A glutamine in an exposed loop lies at the heart of this site on a DUF3828 domain-containing protein from Hyphomicrobiales, offering hydrogen bonds through both side chain and backbone. Our binder is a nanobody. All structures and binding outcomes here come from computation, and none has been measured.

Target sequence: MLRGRSMRILLALLLAVGLGAASPRTPDDSDPVSLITAIYKTYAEDKDKDNPGLPHVYSKRLQALVDKDEKETPEGMVGRIDWDVFVDGQDWKLSGLKIALVSKSATHAQVRATFKNFDHPSNMLFDLALEDGHWRVDDVEKTLKPRWTMSKILMNAPDAFPDAKPEAQ

Starting nanobody: QVQLVESGGGLVQPGGSLRLSCAASGFTFSRYSMIWVRQAPGKGPEWIAYISRRGGIERDDSTKGRFTISRDNAKNTLYLQMTSLKPEDTALYYCARIFGPLTEIDYRGPGTQVTVSS

Predicted complex (target, then binder):
């Protein structure tokens, strides 16, 4: 297995702003589980060539990290994330999707999604924050090896990929 | 069924050039980032160049700009243009598909041998 390298990856999540189209669809963000369910519903269509994603799903904090990574990515290079964080992959064919609340307070929540994407099992833990009356995704963590945390990747934190092998001696 | 098949290797003199190809089938090629990896005898695998599904590239500094990765999504083909070849470039070169984070290869080809010698 090749060692990880510092790479810049553009986030593939697109705002759904179409030519002459209606306003972007607003997910049900009144509840943590409803938001995560709405996100995964966009991947249920198996004939779409692209998934435009849902608008405004990230917290202000997480969106700022995404925007900073995009701004810092040199032309012709990739940003820090070159895969779709929600499906833990670059393409999708999801099966066995289960979404469950892990914890909830007045302003924070955790939701877990488990699934297979093709033959790859994934266990995704979402941190959510309540902002201006709307639940938002504040972080995304893949908890099965190889593990990663979205915010840590975007900040280039040394523990973003805790299972990566150290530098060669 | 995912399949990657490399071609274009062979014997070349120092200073020469080669263009490697990787024909892909059994998956939607345009949705995947791809990588070239080489493995010299007695050494571990060494990634050479990466190209994202959106065309962004990254190269390992060890080739010092002599190798250029590209892709043609209409032909489901990945390329590696190698120039100014040196004896230390002698290795088995293979392409690989990346599924998850940058370091996670899920499929690779059998490789094509590049031998640089006078």

Numbering runs sequentially along each chain, not by an antibody scheme. That glutamine is target Q90, initially met by binder S33 in CDR1, R53 in CDR2 and F99 in CDR3. Each trial modifies the baseline, meaning the best design so far, and is compared with it.

## Trial 1: R54G

Problem: What happens when R54G removes a long, charged side chain from CDR2?

Solution: Computed binding holds about level, and the baseline stays. The arginine only grazes target A12, and glycine finds no lasting partner. Binder F99 also loses its contact with target F118, apparently at little cost.

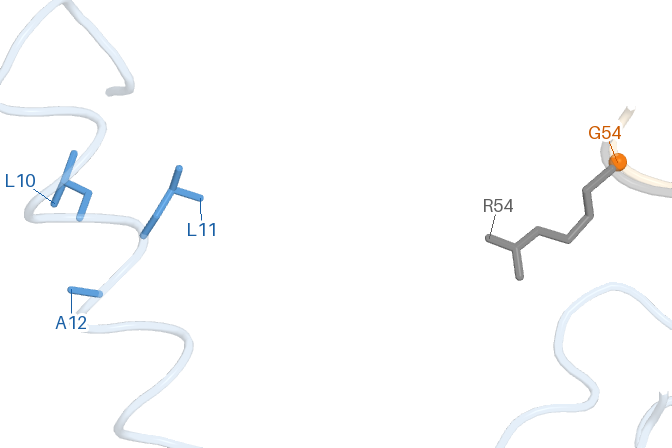
R54G beside target L10, L11 and A12, with the old side chain gray, the new one orange and target residues blue. These views use one predicted model apiece and draw its polar contacts as dashes; the text goes by what most predictions agree on, which may be fewer bonds.

## Trial 2: F99Y

Problem: How does F99Y, which adds a hydroxyl to a CDR3 ring, fare?

Solution: It roughly ties in silico and is not kept. Phenylalanine rests against target G89, N117, F118 and H120 and pairs backbones with Q90. In a shifted pose, tyrosine retains only H120 of these but hydrogen-bonds to the target's D88 backbone, which may offset the losses.

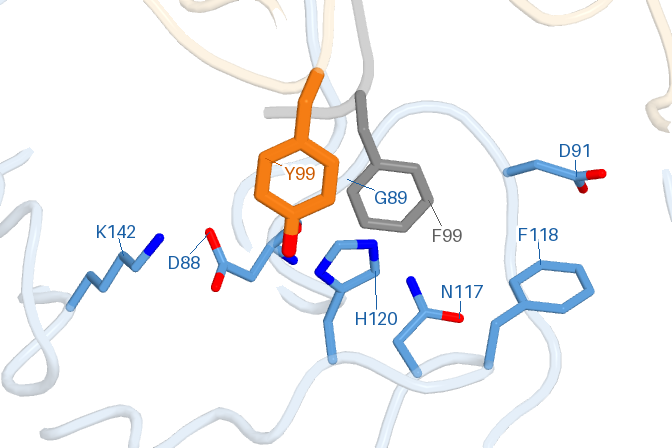
F99Y among target D88, G89, N117, F118 and H120.

## Trial 3: R59L

Problem: Does R59L, trading charge for a hydrophobic side chain in CDR2, matter?

Solution: By the model, binding is about equally likely, so arginine stays. Neither residue holds a steady target contact in this design, which may explain the indifference. Binder F99 again parts from target F118.

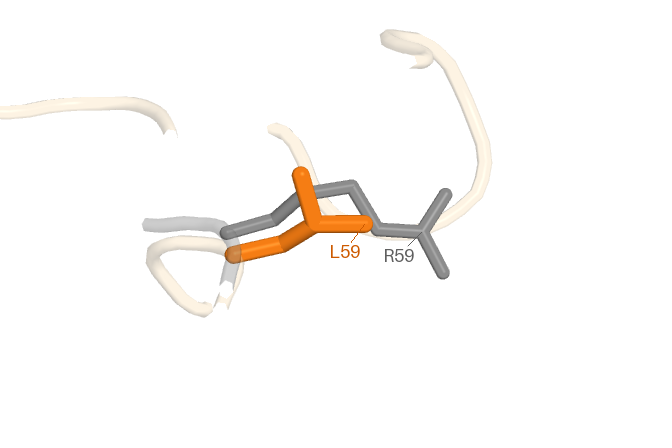
R59L, with no target residue near enough to draw.

## Trial 4: G56S and T103L

Problem: What follows from combining G56S in CDR2 with T103L in CDR3?

Solution: Computed binding goes down sharply, and both are discarded. In the baseline, binder G56 skims target G76, M77 and V78, while binder T103 brushes target L2 and R5. The variant cannot be placed reliably, and this trial alone cannot separate the replacements.

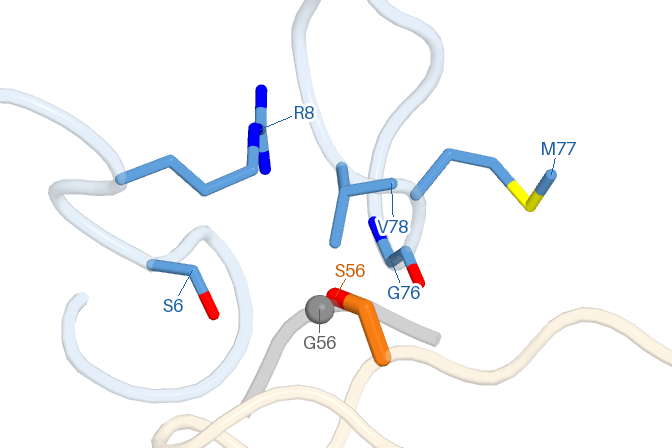
G56S near target G76, M77 and V78.

## Trial 5: T103L

Problem: What does T103L do alone?

Solution: It performs much like the baseline in silico and is not adopted. Leucine has no stable target contact. The pose moves, with binder R31 gaining target W92 and binder F99 losing target N117 and F118. The previous drop therefore points to G56S, alone or in combination; perhaps CDR2 needs glycine's backbone freedom.

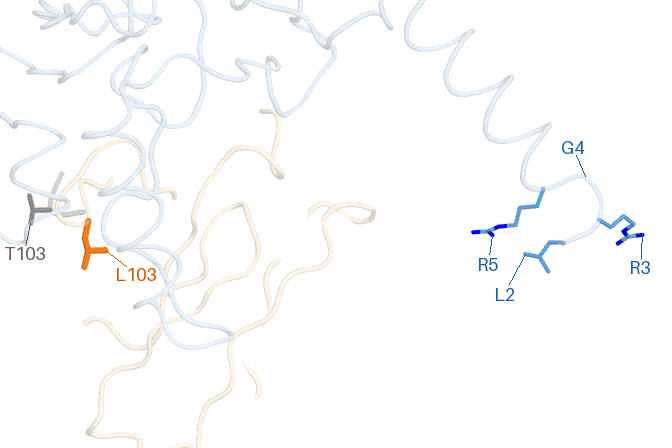
T103L alongside target L2, R3, G4 and R5.

## Trial 6: R53K and P101M

Problem: How do R53K in CDR2 and P101M in CDR3 work together?

Solution: The pair is expected to give a stronger binder and becomes the baseline. Lysine preserves arginine's hydrogen bond to the target's Q90 backbone. Methionine keeps proline's contacts with target W83, W148 and F161 and also reaches P146. Binder G100 gains a backbone hydrogen bond to target Q90, while binder F99 loses target F118.

A flexible, nonpolar chain plausibly fits this aromatic cluster better, although neither replacement is tested alone.

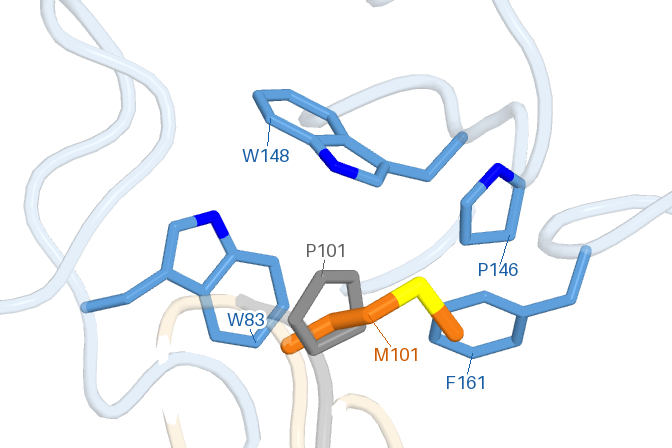
P101M against target W83, P146, W148 and F161.

## Trial 7: R31G

Problem: What is the effect of R31G, which removes a CDR1 side chain?

Solution: The design is far less likely to bind, by the model, so arginine remains. It forms a salt bridge with target D91, lies against K49 and hydrogen-bonds to the D48 and K49 backbones. Glycine yields no dependable pose, suggesting that the arginine's reach and charge anchor CDR1.

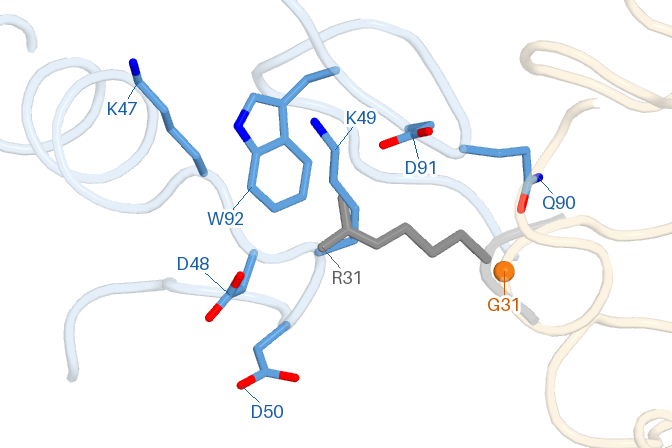
R31G with target D48, K49, D91 and W92.

## Trial 8: S52K and D106N

Problem: What if S52K in CDR2 and D106N in CDR3 make the binder more positive?

Solution: The variant underperforms badly in silico and is dropped. Binder S52 sits lightly against target V78 and D82, and binder D106 just reaches target H120. Lysine may be too long for serine's space despite the nearby acid, but with paired replacements and no trustworthy structure, that is conjecture.

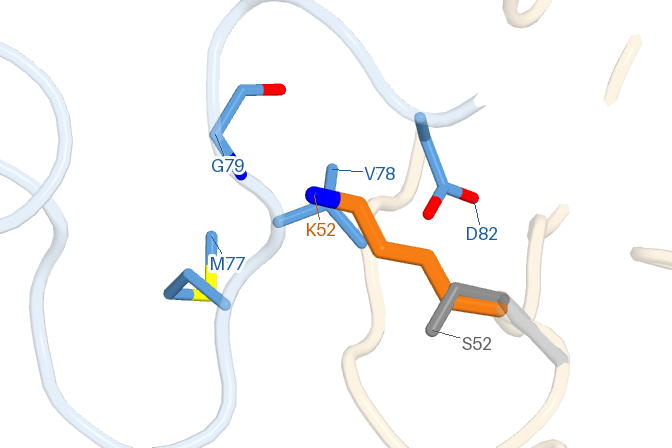
S52K laid onto the earlier design's pose, near target M77, V78, G79 and D82.

## Trial 9: E104G

Problem: How does the design respond when E104G takes an acid out of CDR3?

Solution: Computed binding falls steeply, and glutamate is retained. It makes a salt bridge with target K142 and leans on P146, though it also lies near the negative D88. The glycine variant has no convincing placement, so those attractions probably outweigh the repulsion.

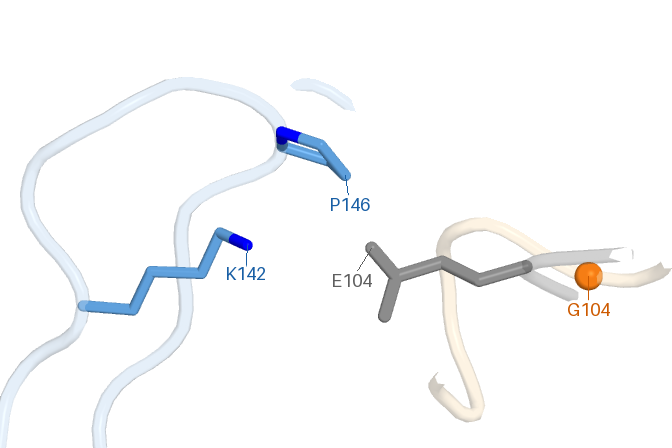
E104G next to target K142 and P146.

## Trial 10: G56F

Problem: What comes of placing an aromatic ring in CDR2 with G56F?

Solution: A weaker binder is expected, so glycine stays. The ring settles against target G76, M77 and V78, and binder D106 gains a hydrogen bond to target H120. However, binder K53 loses its bond to target Q90, and binder I57 its backbone pairing with target G76. The added packing seems not to repay those losses, again suggesting that this loop suits glycine.

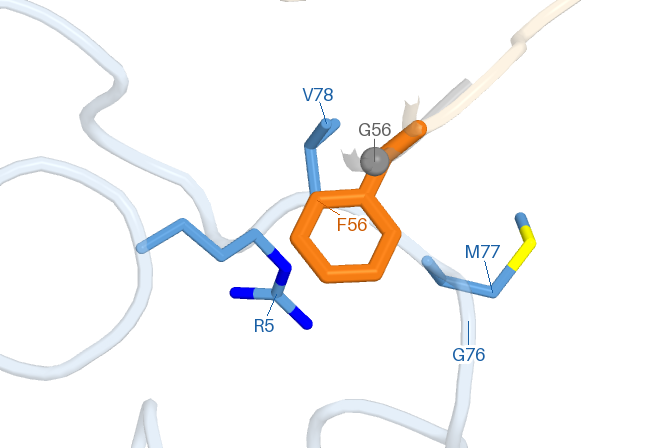
G56F beside target R5, G76, M77 and V78.

## Trial 11: E58I and M101Y

Problem: Where do E58I in CDR2 and M101Y in CDR3 take the design?

Solution: Computed binding goes down, and neither is kept. Isoleucine touches target V78 as glutamate does, and tyrosine meets the same target W83, P146, W148 and F161 as methionine. The contacts do not explain the decline or say which replacement causes it.

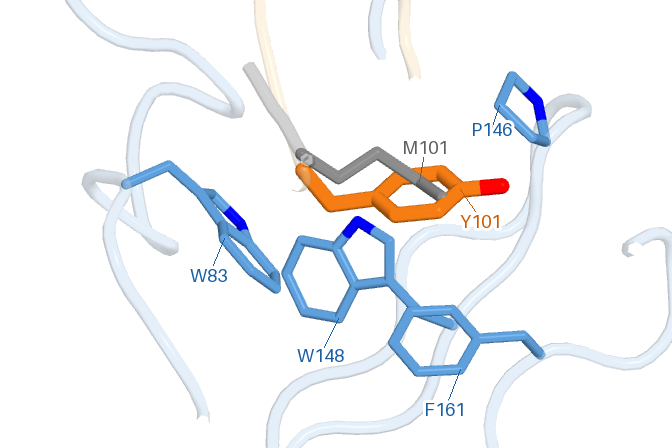
M101Y among target W83, P146, W148 and F161.

## Trial 12: E58S

Problem: What about a small polar residue at that CDR2 position, E58S?

Solution: It outperforms the baseline in silico and is carried forward. Glutamate presses against target V78, whereas serine hardly reaches it, so added contact is not the explanation. Shedding bulk or charge beside a hydrophobic residue might help.

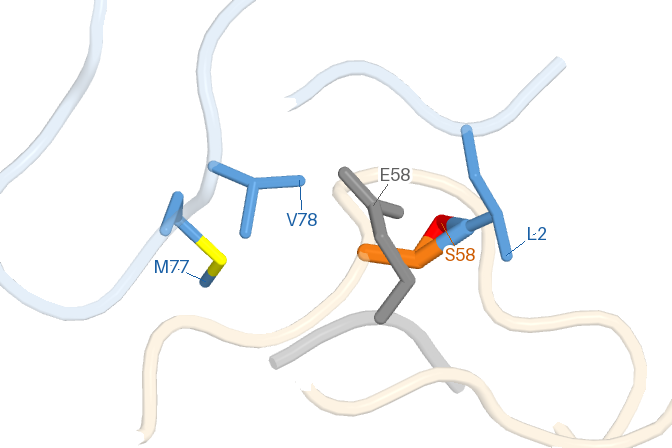
E58S near target L2, M77 and V78.

## Trial 13: L102P

Problem: What happens when L102P restricts the CDR3 backbone?

Solution: Computed binding goes up, and proline joins the baseline. Leucine has no consistent partner, but proline sits against target W83, and binder R59 gains contact with target M77. Proline rings often pack well on aromatic faces, and this one may also steady the loop carrying binder M101.

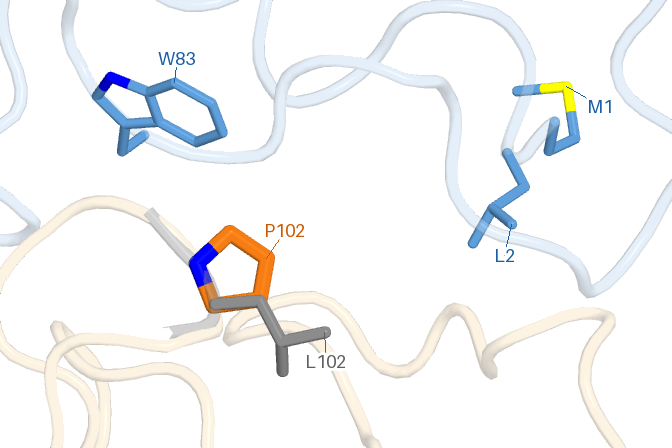
L102P with target M1, L2 and W83.

## Trial 14: F99N

Problem: How does F99N, exchanging a CDR3 ring for a small amide, turn out?

Solution: It is expected to be a much weaker binder and is set aside. Asparagine hydrogen-bonds to the target's Q90 backbone but lacks phenylalanine's packing against N117 and H120. Binder M101 also loses target W148, and binder R59 leaves target M77 and R80. Since tyrosine is tolerated in an earlier baseline, a large ring may help seat CDR3.

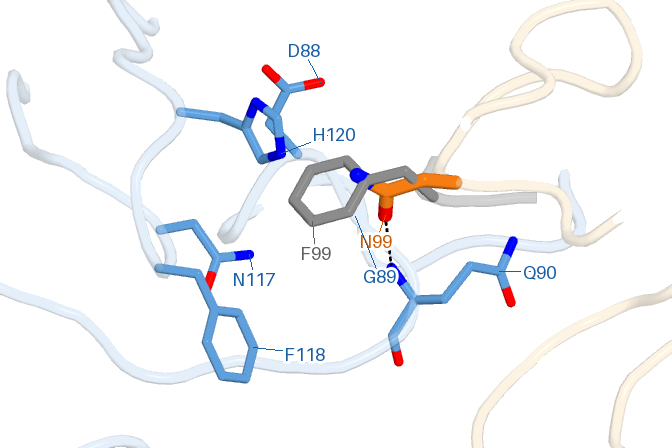
F99N among target Q90, N117, F118 and H120.

## Trial 15: I98A and M101Y

Problem: What results from pairing I98A with M101Y in CDR3?

Solution: By the model, the variant is much less likely to bind, and the baseline stands. Alanine, like isoleucine, only brushes target Q90. Tyrosine keeps target W83 and F161 but misses P146 and W148. Binder S33 loses its backbone bond to target Q90, and binder R59 withdraws from target M77 and R80.

Both designs containing M101Y underperform in silico, which casts suspicion on tyrosine without isolating it.

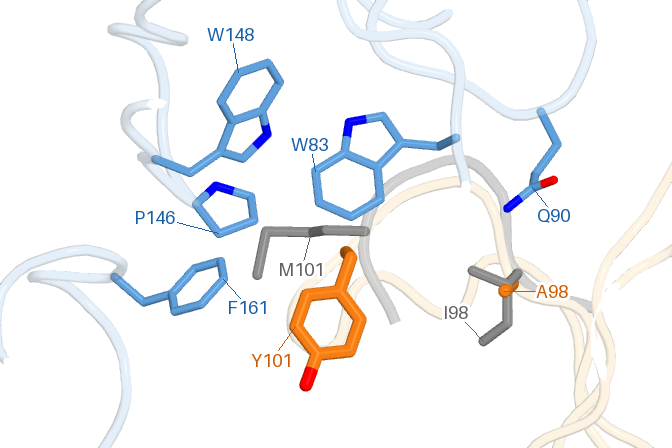
M101Y and I98A with target W83, Q90, P146, W148 and F161.

## Trial 16: F99H and G100F

Problem: What do the neighbouring CDR3 replacements F99H and G100F do?

Solution: Computed binding drops a long way, and neither is adopted. Histidine maintains backbone pairing with target Q90 but loses N117 and H120. The new phenylalanine contacts target D88 and H120 while giving up glycine's backbone bond to Q90.

The binder repositions: its P102 gains target F161, but its R31 loses the salt bridge to target D91 and its S33 the backbone bond to target Q90. This disruption of CDR1 may contribute, and either replacement could be responsible.

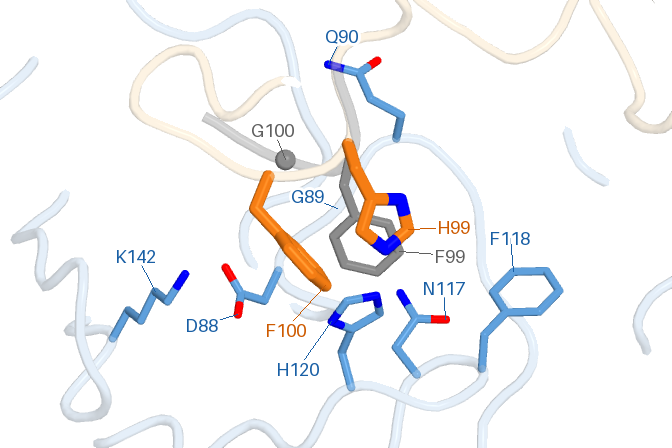
F99H and G100F beside target D88, Q90, N117 and H120.

## What this target wants

The best design comes from trial 13 and carries R53K, E58S, P101M and L102P. It far outperforms the starting nanobody in silico, and its interface is predicted with confidence.

Final nanobody: QVQLVESGGGLVQPGGSLRLSCAASGFTFSRYSMIWVRQAPGKGPEWIAYISKRGGISRDDSTKGRFTISRDNAKNTLYLQMTSLKPEDTALYYCARIFGMPTEIDYRGPGTQVTVSS

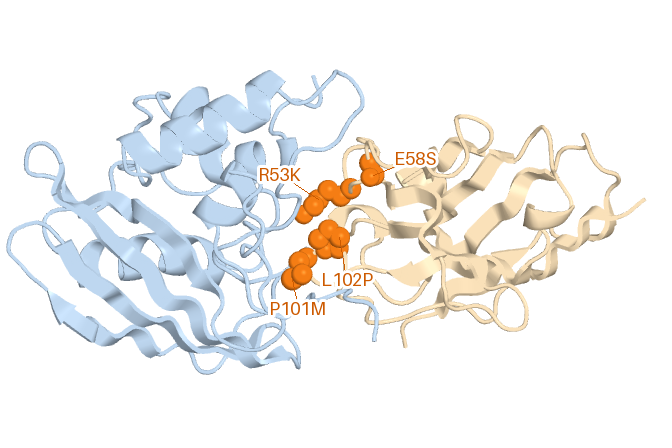
The whole final complex, with the target pale blue, the binder pale orange and side chains that differ from the start as orange spheres.

The predictions favor a hydrogen-bond network around target Q90, supplied by binder S33, K53 and the backbones of F99 and G100. Nearby, binder S33 and Y50 bond to target D82, and binder I57 pairs backbones with target G76 and V78. Complementary charges flank this network, with binder R31 facing target D91 and binder E104 facing target K142.

For packing, the predictions favor a large aromatic ring at binder position 99, against target H120. The target's cluster of W83, P146, W148 and F161 appears to suit a flexible, nonpolar methionine at binder position 101, with proline at 102. In CDR2, the preferred design has small residues at 52, 56 and 58.

By the model, the things to avoid are stripping either salt bridge, putting a small polar residue at binder position 99, and adding bulk that gains packing at the expense of backbone hydrogen bonds.